User: The site I want to cover on this target is crowded with arginines, with a lysine at its edge. Among those positive charges sit tyrosines, an isoleucine and a few small loop residues. A binder has to answer the charge without losing its grip on the greasy and aromatic patches between. The target is the VapC45 PIN like domain-containing protein from a Terriglobia bacterium, and the binder is an 80-residue minibinder that meets it with two helices.

Target sequence: MGDPPERSRKQFDGSQQQPPHDDFVLFLDENLHKCAPILSVLEQANIRYKRHTDIFEPGVLDEVWLPKVCQHGWIVLTKDKGIRYNELEIRAIISNKGREFVFTSGNLSGAQMAEILSKALPKIQRLSQRVSAPFIASITQKGEVHVRYDENGSVYEQRRKARSK

Starting binder sequence: SLQEIYNKLLEMYDEIDDEVDKLEAELERLKKEGKKGDEKEIKILEMIIKILVEILDILIEMMKIVQKLYHFIHYHFGNQ

Here is the predicted structure of the unmutated complex.
Amino acid sequence: MGDPPERSRKQFDGSQQQPPHDDFVLFLDENLHKCAPILSVLEQANIRYKRHTDIFEPGVLDEVWLPKVCQHGWIVLTKDKGIRYNELEIRAIISNKGREFVFTSGNLSGAQMAEILSKALPKIQRLSQRVSAPFIASITQKGEVHVRYDENGSVYEQRRKARSK
Amino acid sequence: SLQEIYNKLLEMYDEIDDEVDKLEAELERLKKEGKKGDEKEIKILEMIIKILVEILDILIEMMKIVQKLYHFIHYHFGNQ
């Protein structure tokens, strides 16, 4: 099972990793991977995506799949964790140098999330290029994106302190 | 629900925070240009920014209170 000389040379000369500007791949978690309106928006926009169901067995723990997703450089897209958004998930994204976008507005239907995502996609792409991992950002009902957590913790608290008020 | 209230507060925070950023950029532009006719506008803008920042501080504290209330209810009454 030896590699051809040319393949071995190419692996040696270059990284197995893709160029940075071609690394925009969304990973749809178990809350979103069956949402047809979301998938339609991504396909119409020619956005590459992976789904939890395409890669992992059902019920695999977050502590197993999340590091693997972050290692690939894929960006997690998930919905409304609500008030239960726990410190462990935040820490897991941050410690794995991951990137995550979260729909945090109320009880959104699949169609509503798709409409919002269609507005937000250009901003998601720009933020992902401009802001270094790790981060967690929210997607608002108006399709705006805001970083909530980064490597230094809560961005809201950091901005509060920076304003010295 | 508490979740709906929390999400509303978060959305209000993000909208006002964006407005503060825009106003701070405009304030910086006016100060850098140094036109004498802009002194009153600069003072008004500084006041508006200060008020909005105070509102942002309040929204952060409200979100914390809503979270604490959720956890208190959940802890004492289970999943009611």

What should I keep in mind as we go through the mutations?

Expert: That every structure and every binding outcome here is computed; plausible as they are, none has been measured. On the target, the charge comes mainly from Arg84, Arg148, Arg159, Arg160, Arg163 and Lys142, and the less polar surface from Ile83 and Tyr156. The binder's helix 1 carries a run of acids, and its helix 2 mixes acids with Ile60, Met63 and Tyr70. Each variant is compared with the current lead, which at first is the starting design.

User: Begin with V53Y, on helix 2. What does a large aromatic do there?

Expert: V53Y scores level with the current lead, so Val53 stays. The valine rests against the target's Arg163. The tyrosine reaches much more: Tyr156, Arg159, Arg160 and Arg163, with a hydrogen bond to Arg159. The modelled pose also shifts, and binder Leu10 loses its contact with Arg148. The longer contact list brings no predicted gain, and the contacts don't settle why.

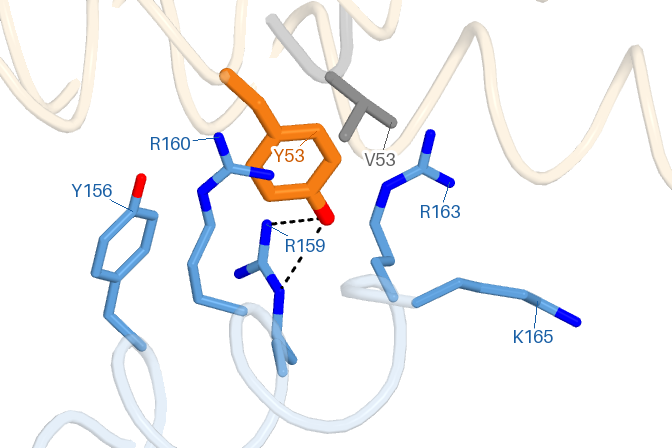
Close-up of V53Y, with the old side chain in gray, the new one in orange and target residues including Tyr156, Arg159, Arg160 and Arg163 in blue. Dashes in these pictures mark polar contacts in a single prediction; only those that persist from model to model count as bonds in the text.

User: Next, three mutations on helix 1 together: Q3L, Y13V and E15A. All three new side chains are nonpolar.

Expert: This variant scores below the current lead, and none of the three is kept. In the lead, Gln3 sits against Gly82, Tyr13 against Tyr156, and Glu15 forms a salt bridge with Lys142. The model of the variant is too uncertain to show what replaces them. One likely factor is that alanine cannot pair with Lys142, but the three changes can't be separated.

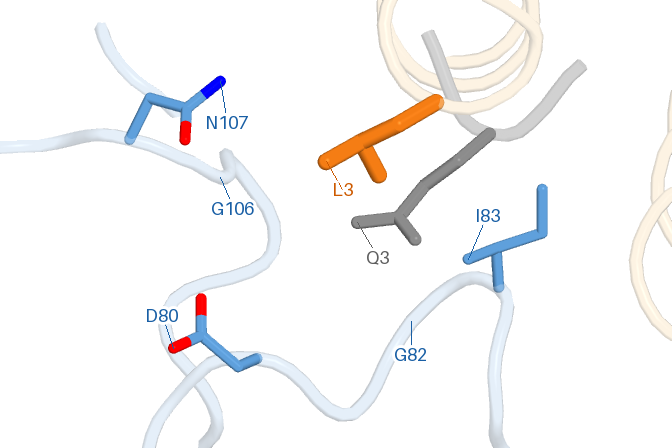
Close-up of Q3L, with target residues Asp80, Gly82 and Ile83 among those drawn.

User: Now N7H on helix 1 with Q67E on helix 2. One brings in an aromatic ring, the other a negative charge.

Expert: The pair scores above the current lead, so His7 and Glu67 both carry forward. Asn7 only grazes Thr104 and Ser105, whereas His7 hydrogen-bonds to the backbone of Thr104. Gln67 lies against Ile83; Glu67 keeps that contact and adds a salt bridge with Arg84. The new acid beside an arginine probably helps, though the result belongs to the pair.

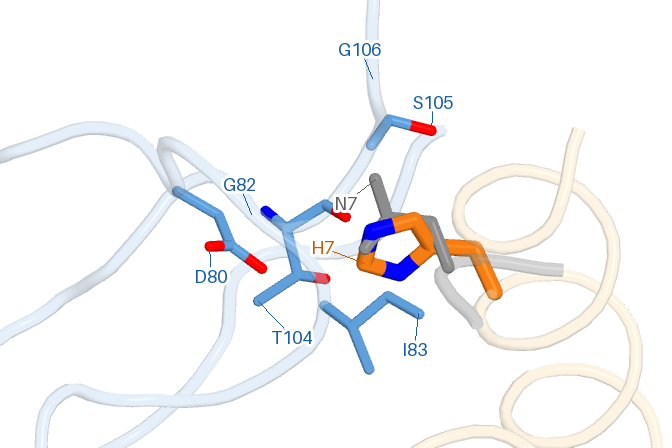
Close-up of N7H, with target residues Thr104, Ser105 and Gly82 among those drawn.

User: What about Q3H, Y13M and D57E? The last keeps its charge and only lengthens the side chain.

Expert: That variant scores far below the current lead, and all three are dropped. Gln3 had been touching Gly82 and Ile83, Tyr13 had been against Tyr156, and Asp57 had paired with Arg160. No trustworthy arrangement emerges for the replacements, so the contacts can't say which change hurts, or whether all do.

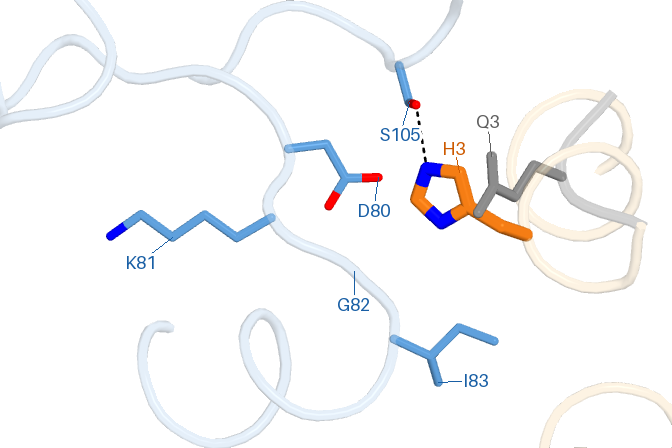
Close-up of Q3H, with target residues Asp80, Gly82 and Ile83 among those drawn.

User: Then L2F, near the start of helix 1, with V53I on helix 2. Both are greasy residues swapped for bigger ones.

Expert: They score level with the current lead, which stays as it is. Phe2 brushes Ile83 as lightly as Leu2 does, and Ile53 rests against Arg163 just as Val53 does. The extra bulk probably finds little new surface. Elsewhere His7 gains a hydrogen bond to Asp80, while Val20 loses its contact with Arg163.

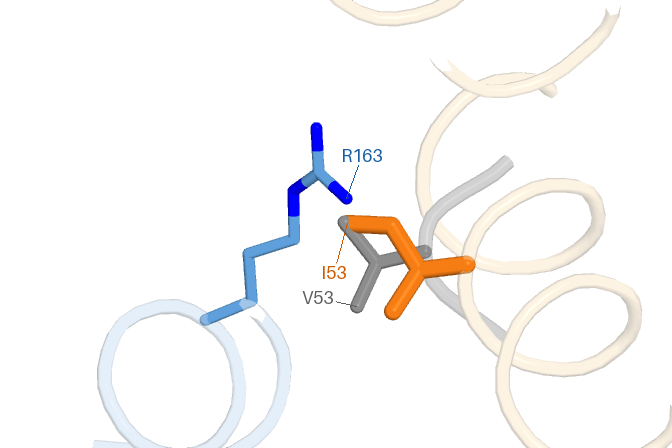
Close-up of V53I beside target residue Arg163.

User: Three on helix 2 now: D57Y, K64H and H71E. An acid goes at one position and another appears further along.

Expert: This variant scores below the current lead, so Asp57, Lys64 and His71 remain. Tyr57 does make contacts: it lies against Arg160 and Arg163, and its side chain hydrogen-bonds to the backbone of Arg163 and Ser164. What it gives up is Asp57's salt bridge with Arg160. His64 likewise trades a salt bridge with Glu157 for a hydrogen bond, and Glu71 only skims Arg84. Losing charge pairs may outweigh the new contacts, but the shares of the three can't be divided.

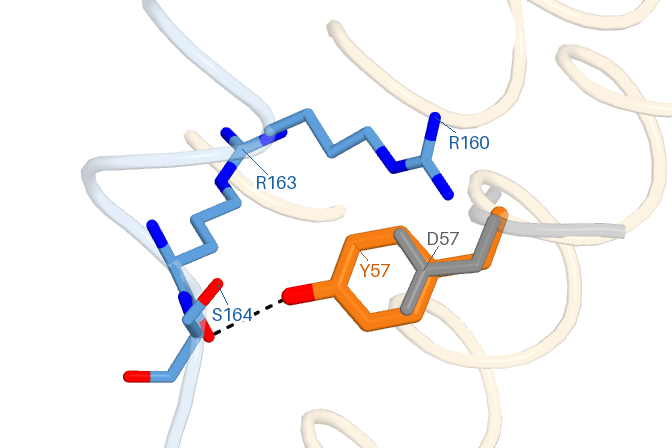
Close-up of D57Y, with target residues Arg160, Arg163 and Ser164.

User: Try two phenylalanines, L10F in the middle of helix 1 and H71F near the end of helix 2.

Expert: The two together score below the current lead and are not kept. Leu10 sits against Arg148, and His71 has no lasting contact with the target. The variant's predicted pose is too unsure to read, so the contacts don't explain the drop.

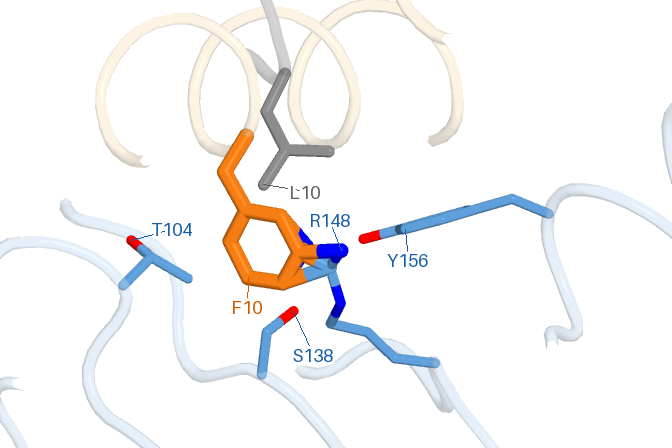
Close-up of L10F, with target residues Thr104, Ser138, Arg148 and Tyr156.

User: Same position, opposite chemistry: L10E, alone.

Expert: L10E scores above the current lead, and Glu10 carries forward. Leu10 could only lean on Arg148. Glu10 keeps that contact, adds a salt bridge with the same arginine and hydrogen-bonds to Tyr156. A negative charge facing Arg148 is the likely reason, and here no other mutation shares the credit. One blemish is that binder Glu61 now lies near the target's Glu157, where like charges repel.

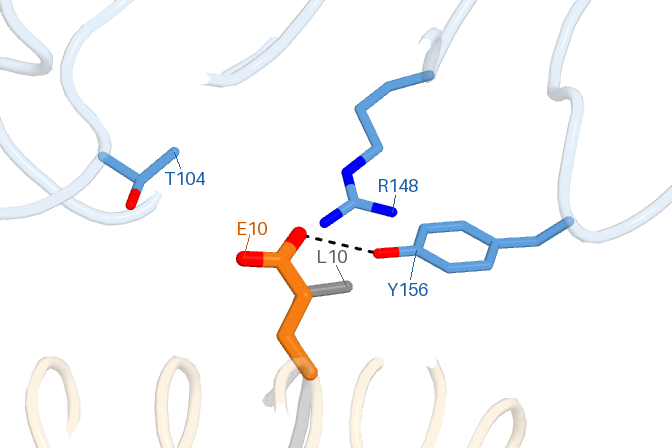
Close-up of L10E, with target residues Thr104, Arg148 and Tyr156.

User: What if Asp21, further along helix 1, becomes a tryptophan: D21W?

Expert: D21W scores far below the current lead, so Asp21 stays. The aspartate forms salt bridges with Arg159 and Arg163. Trp21 holds no lasting contact with the target, and neighbouring Val20 lets go of Arg163 too. The probable cause is the loss of the negative charge that two arginines were sharing.

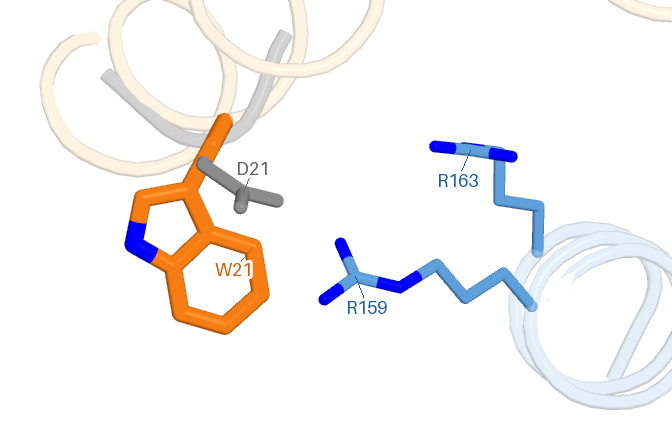
Close-up of D21W, with target residues Arg159 and Arg163.

User: Now H7N, which puts back the starting asparagine, together with V20W, a tryptophan one position before Asp21.

Expert: The pair scores above the current lead, and Asn7 and Trp20 are carried forward. Asn7 keeps the hydrogen bond to the backbone of Thr104 that His7 made, and adds one to Arg84. Trp20 covers Arg163, as Val20 did, but with a broad aromatic face that arginine often favors. That may help, though the two mutations aren't tested apart. Nearby, Glu10 gains a second salt bridge, with Arg84, while Asp21 gives up its pairing with Arg163 and keeps Arg159.

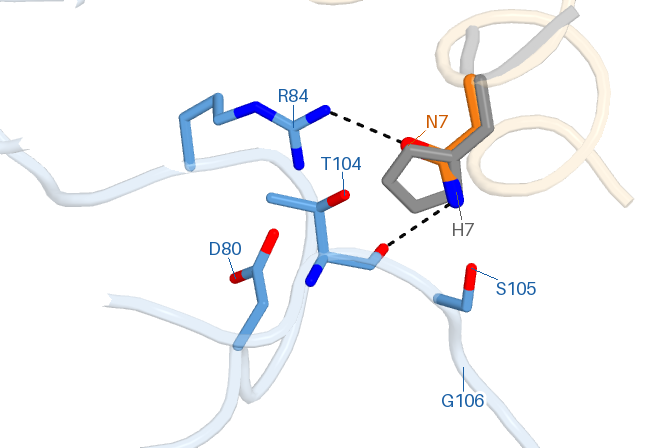
Close-up of H7N, with target residues Arg84, Thr104 and Ser105 among those drawn.

User: Next D14S and D21E on helix 1, with I60E on helix 2. One acid is lost, one lengthened and one added.

Expert: This variant scores far below the current lead, and all three are set aside. In the lead, Asp14 touches His146 and pairs with Arg148, Asp21 pairs with Arg159, and Ile60 rests on Tyr156 and Arg160. The variant gives no dependable pose. Serine's missing charge may matter, but three contact residues change at once, and no single one can be blamed.

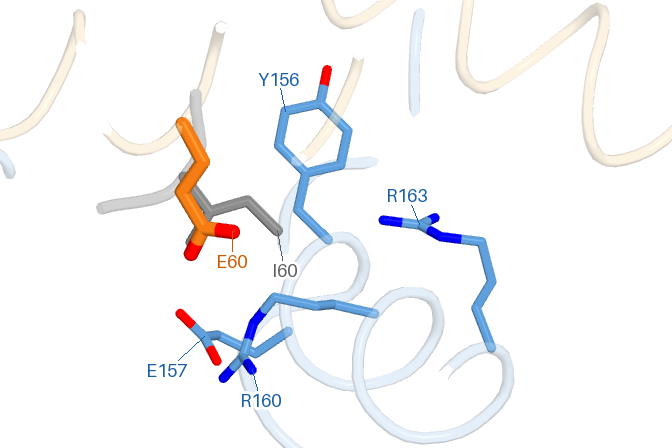
Close-up of I60E, with target residues Tyr156, Glu157, Arg160 and Arg163.

User: And L2A, trimming the side chain near the start of helix 1?

Expert: L2A scores level with the current lead, so Leu2 is left in place. Leu2 only skirts Ile83, and Ala2 doesn't reach the target in any lasting way. There was probably little contact to lose.

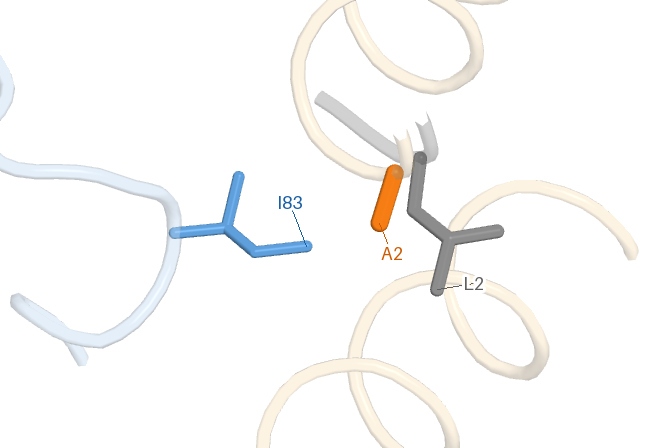
Close-up of L2A beside target residue Ile83.

User: Three on helix 2: V53S, E61D and E67K. The last reverses a charge.

Expert: Together they score above the current lead, and Ser53, Asp61 and Lys67 all carry forward. Ser53 touches Arg163 more lightly than Val53 did. Asp61 keeps the salt bridge with Arg160 but no longer crowds Glu157, probably because it is shorter. Glu67 was by now only resting on Ile83; Lys67 does the same and also hydrogen-bonds to the backbone of Tyr85. Gln3 gains hydrogen bonds to Asp80 and the backbone of Ile83. Which mutation matters most is unknown.

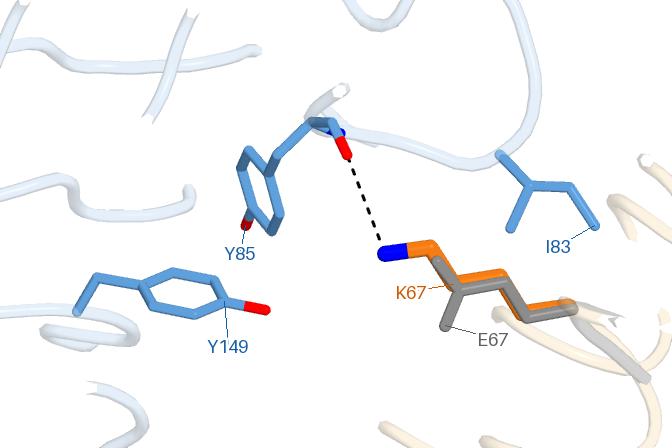
Close-up of E67K, with target residues Ile83, Tyr85 and Tyr149.

User: Then E10K, D57E and Y70Q: a reversed charge, a longer acid and a lost aromatic ring.

Expert: This variant scores far below the current lead, and none is kept. The predicted binder settles in a different pose. Glu10 had paired with Arg84 and Arg148; Lys10 ends up against Pro58. Asp57 had paired with Arg163; Glu57 pairs with Lys79 instead. Tyr70 had covered Gly82 and Ile83, and Gln70 holds nothing steadily. A positive charge at position 10 would face arginines, a plausible reason for the move, but the three changes came together.

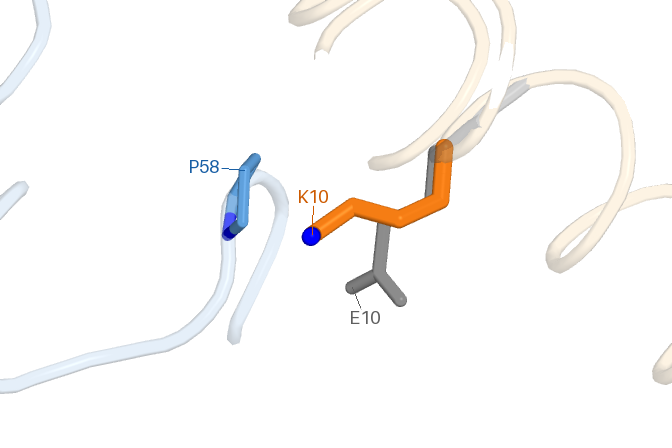
Close-up of E10K, with the old binder laid onto the new pose and target residue Pro58 drawn.

User: Back to position 7 with N7D, alone. Does an acid do better than the amide?

Expert: N7D scores level with the current lead, so Asn7 stays. Asp7 forms a salt bridge with Arg84 where Asn7 had a hydrogen bond. In exchange it loses the hydrogen bond to the backbone of Thr104 and comes near the target's Asp80, another negative charge. Gain and cost may roughly cancel.

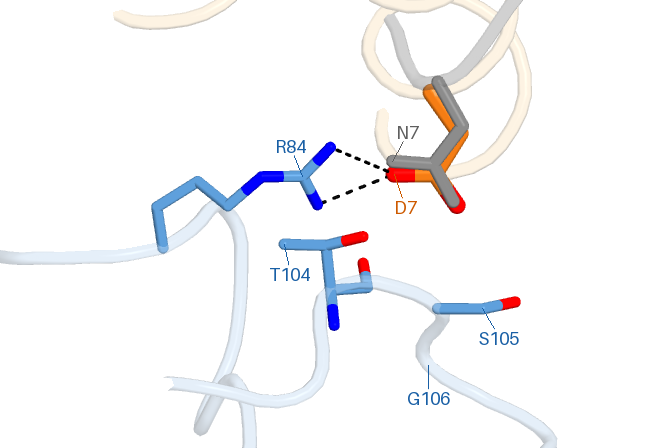
Close-up of N7D, with target residues Arg84, Thr104, Ser105 and Gly106.

User: Now D21E with D57V, touching an acid on each helix.

Expert: The pair scores far below the current lead, and both aspartates remain. Glu21 keeps its charge but merely grazes Arg159, where Asp21 formed a salt bridge. Val57 still lies against Arg160 but can't pair with Arg163 as Asp57 does. Gln3 also loses both of its hydrogen bonds. Weaker charge pairing on both helices is the likely theme, though the two effects can't be split.

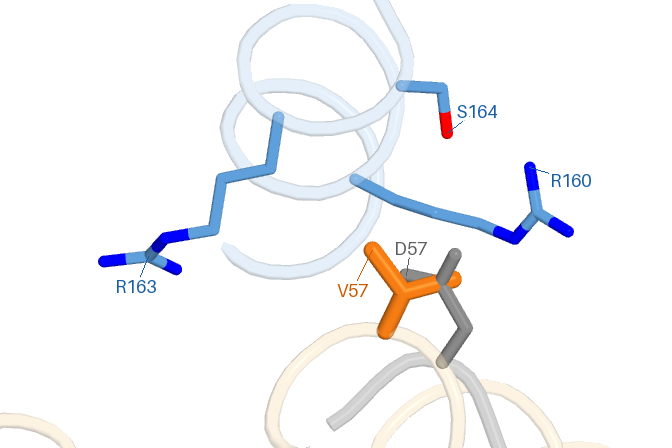
Close-up of D57V, with target residues Arg160, Arg163 and Ser164.

User: And D14G, alone on helix 1?

Expert: D14G scores far below the current lead, so Asp14 stays. Asp14 touches His146 and forms a salt bridge with Arg148. Glycine has no side chain to do either, and that is probably the heart of the loss. Asn7 also drops its hydrogen bond to the backbone of Thr104.

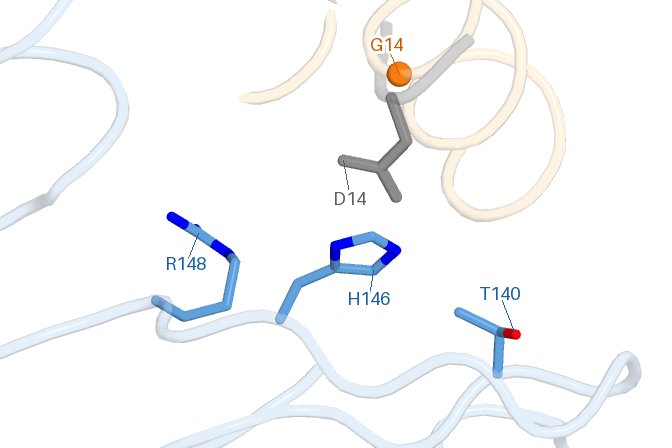
Close-up of D14G, with target residues Thr140, His146 and Arg148.

User: So which design stands at the end, and how does it differ from the start?

Expert: The best is the lead that took in V53S, E61D and E67K. Against the start it carries L10E, V20W, V53S, E61D and Q67K, with position 7 back to its original asparagine. It scores far above the start, with a confidently predicted interface, though whether it really binds is unknown.

Final binder sequence: SLQEIYNKLEEMYDEIDDEWDKLEAELERLKKEGKKGDEKEIKILEMIIKILSEILDILIDMMKIVKKLYHFIHYHFGNQ

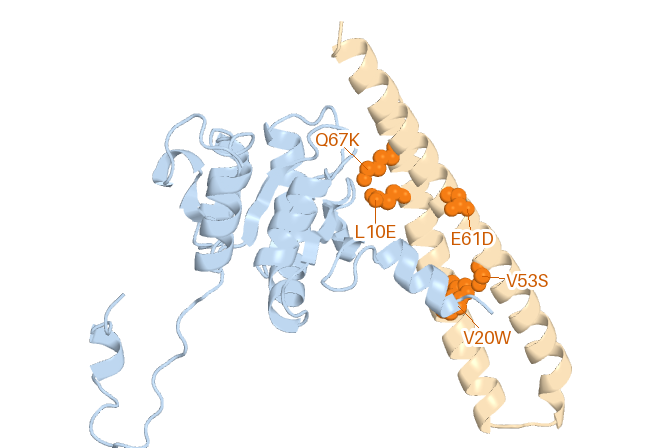
The whole final complex, with the target in pale blue, the binder in pale orange and the side chains that differ from the start as orange spheres.

User: What, then, does this target want from a binder?

Expert: The predictions favor acids placed precisely against the arginines. On helix 1, Glu10 answers Arg84 and Arg148, Asp14 answers Arg148, and Asp21 answers Arg159. Single mutations support all three: gaining the acid at 10 helps, and losing it at 14 or 21 costs a great deal. Asp17, paired with Arg159 and Arg163, looks similar but is never tested. On helix 2, Asp57 is best left alone. Glutamate, tyrosine and valine there all appear in variants that score lower, though always in company.

Charge alone isn't enough. Tyr13, Ile60, Met63 and Tyr70 cover Tyr156, Ile83 and Gly82, and variants that replace Tyr13, Ile60 or Tyr70 score lower, again alongside other changes. Trp20 suits Arg163, with the caveat that it arrived with H7N.

Some positions are forgiving. Position 2 accepts a larger or smaller side chain, position 53 tolerates several kinds, and position 7 does equally well with asparagine or aspartate. Position 67 has improved in company first as glutamate, then as lysine, so a positive charge is not always bad. It can work beside a backbone, as Lys67 does, or beside Glu157, as Lys64 does.

What to avoid is swapping the acids at 14, 21 or 57 for neutral residues, or assuming that glutamate can stand in for aspartate at 21 or 57. A positive charge at 10 is a poor bet too, as is an acid crowding Glu157. And a longer list of contacts, as V53Y shows, doesn't guarantee a better prediction.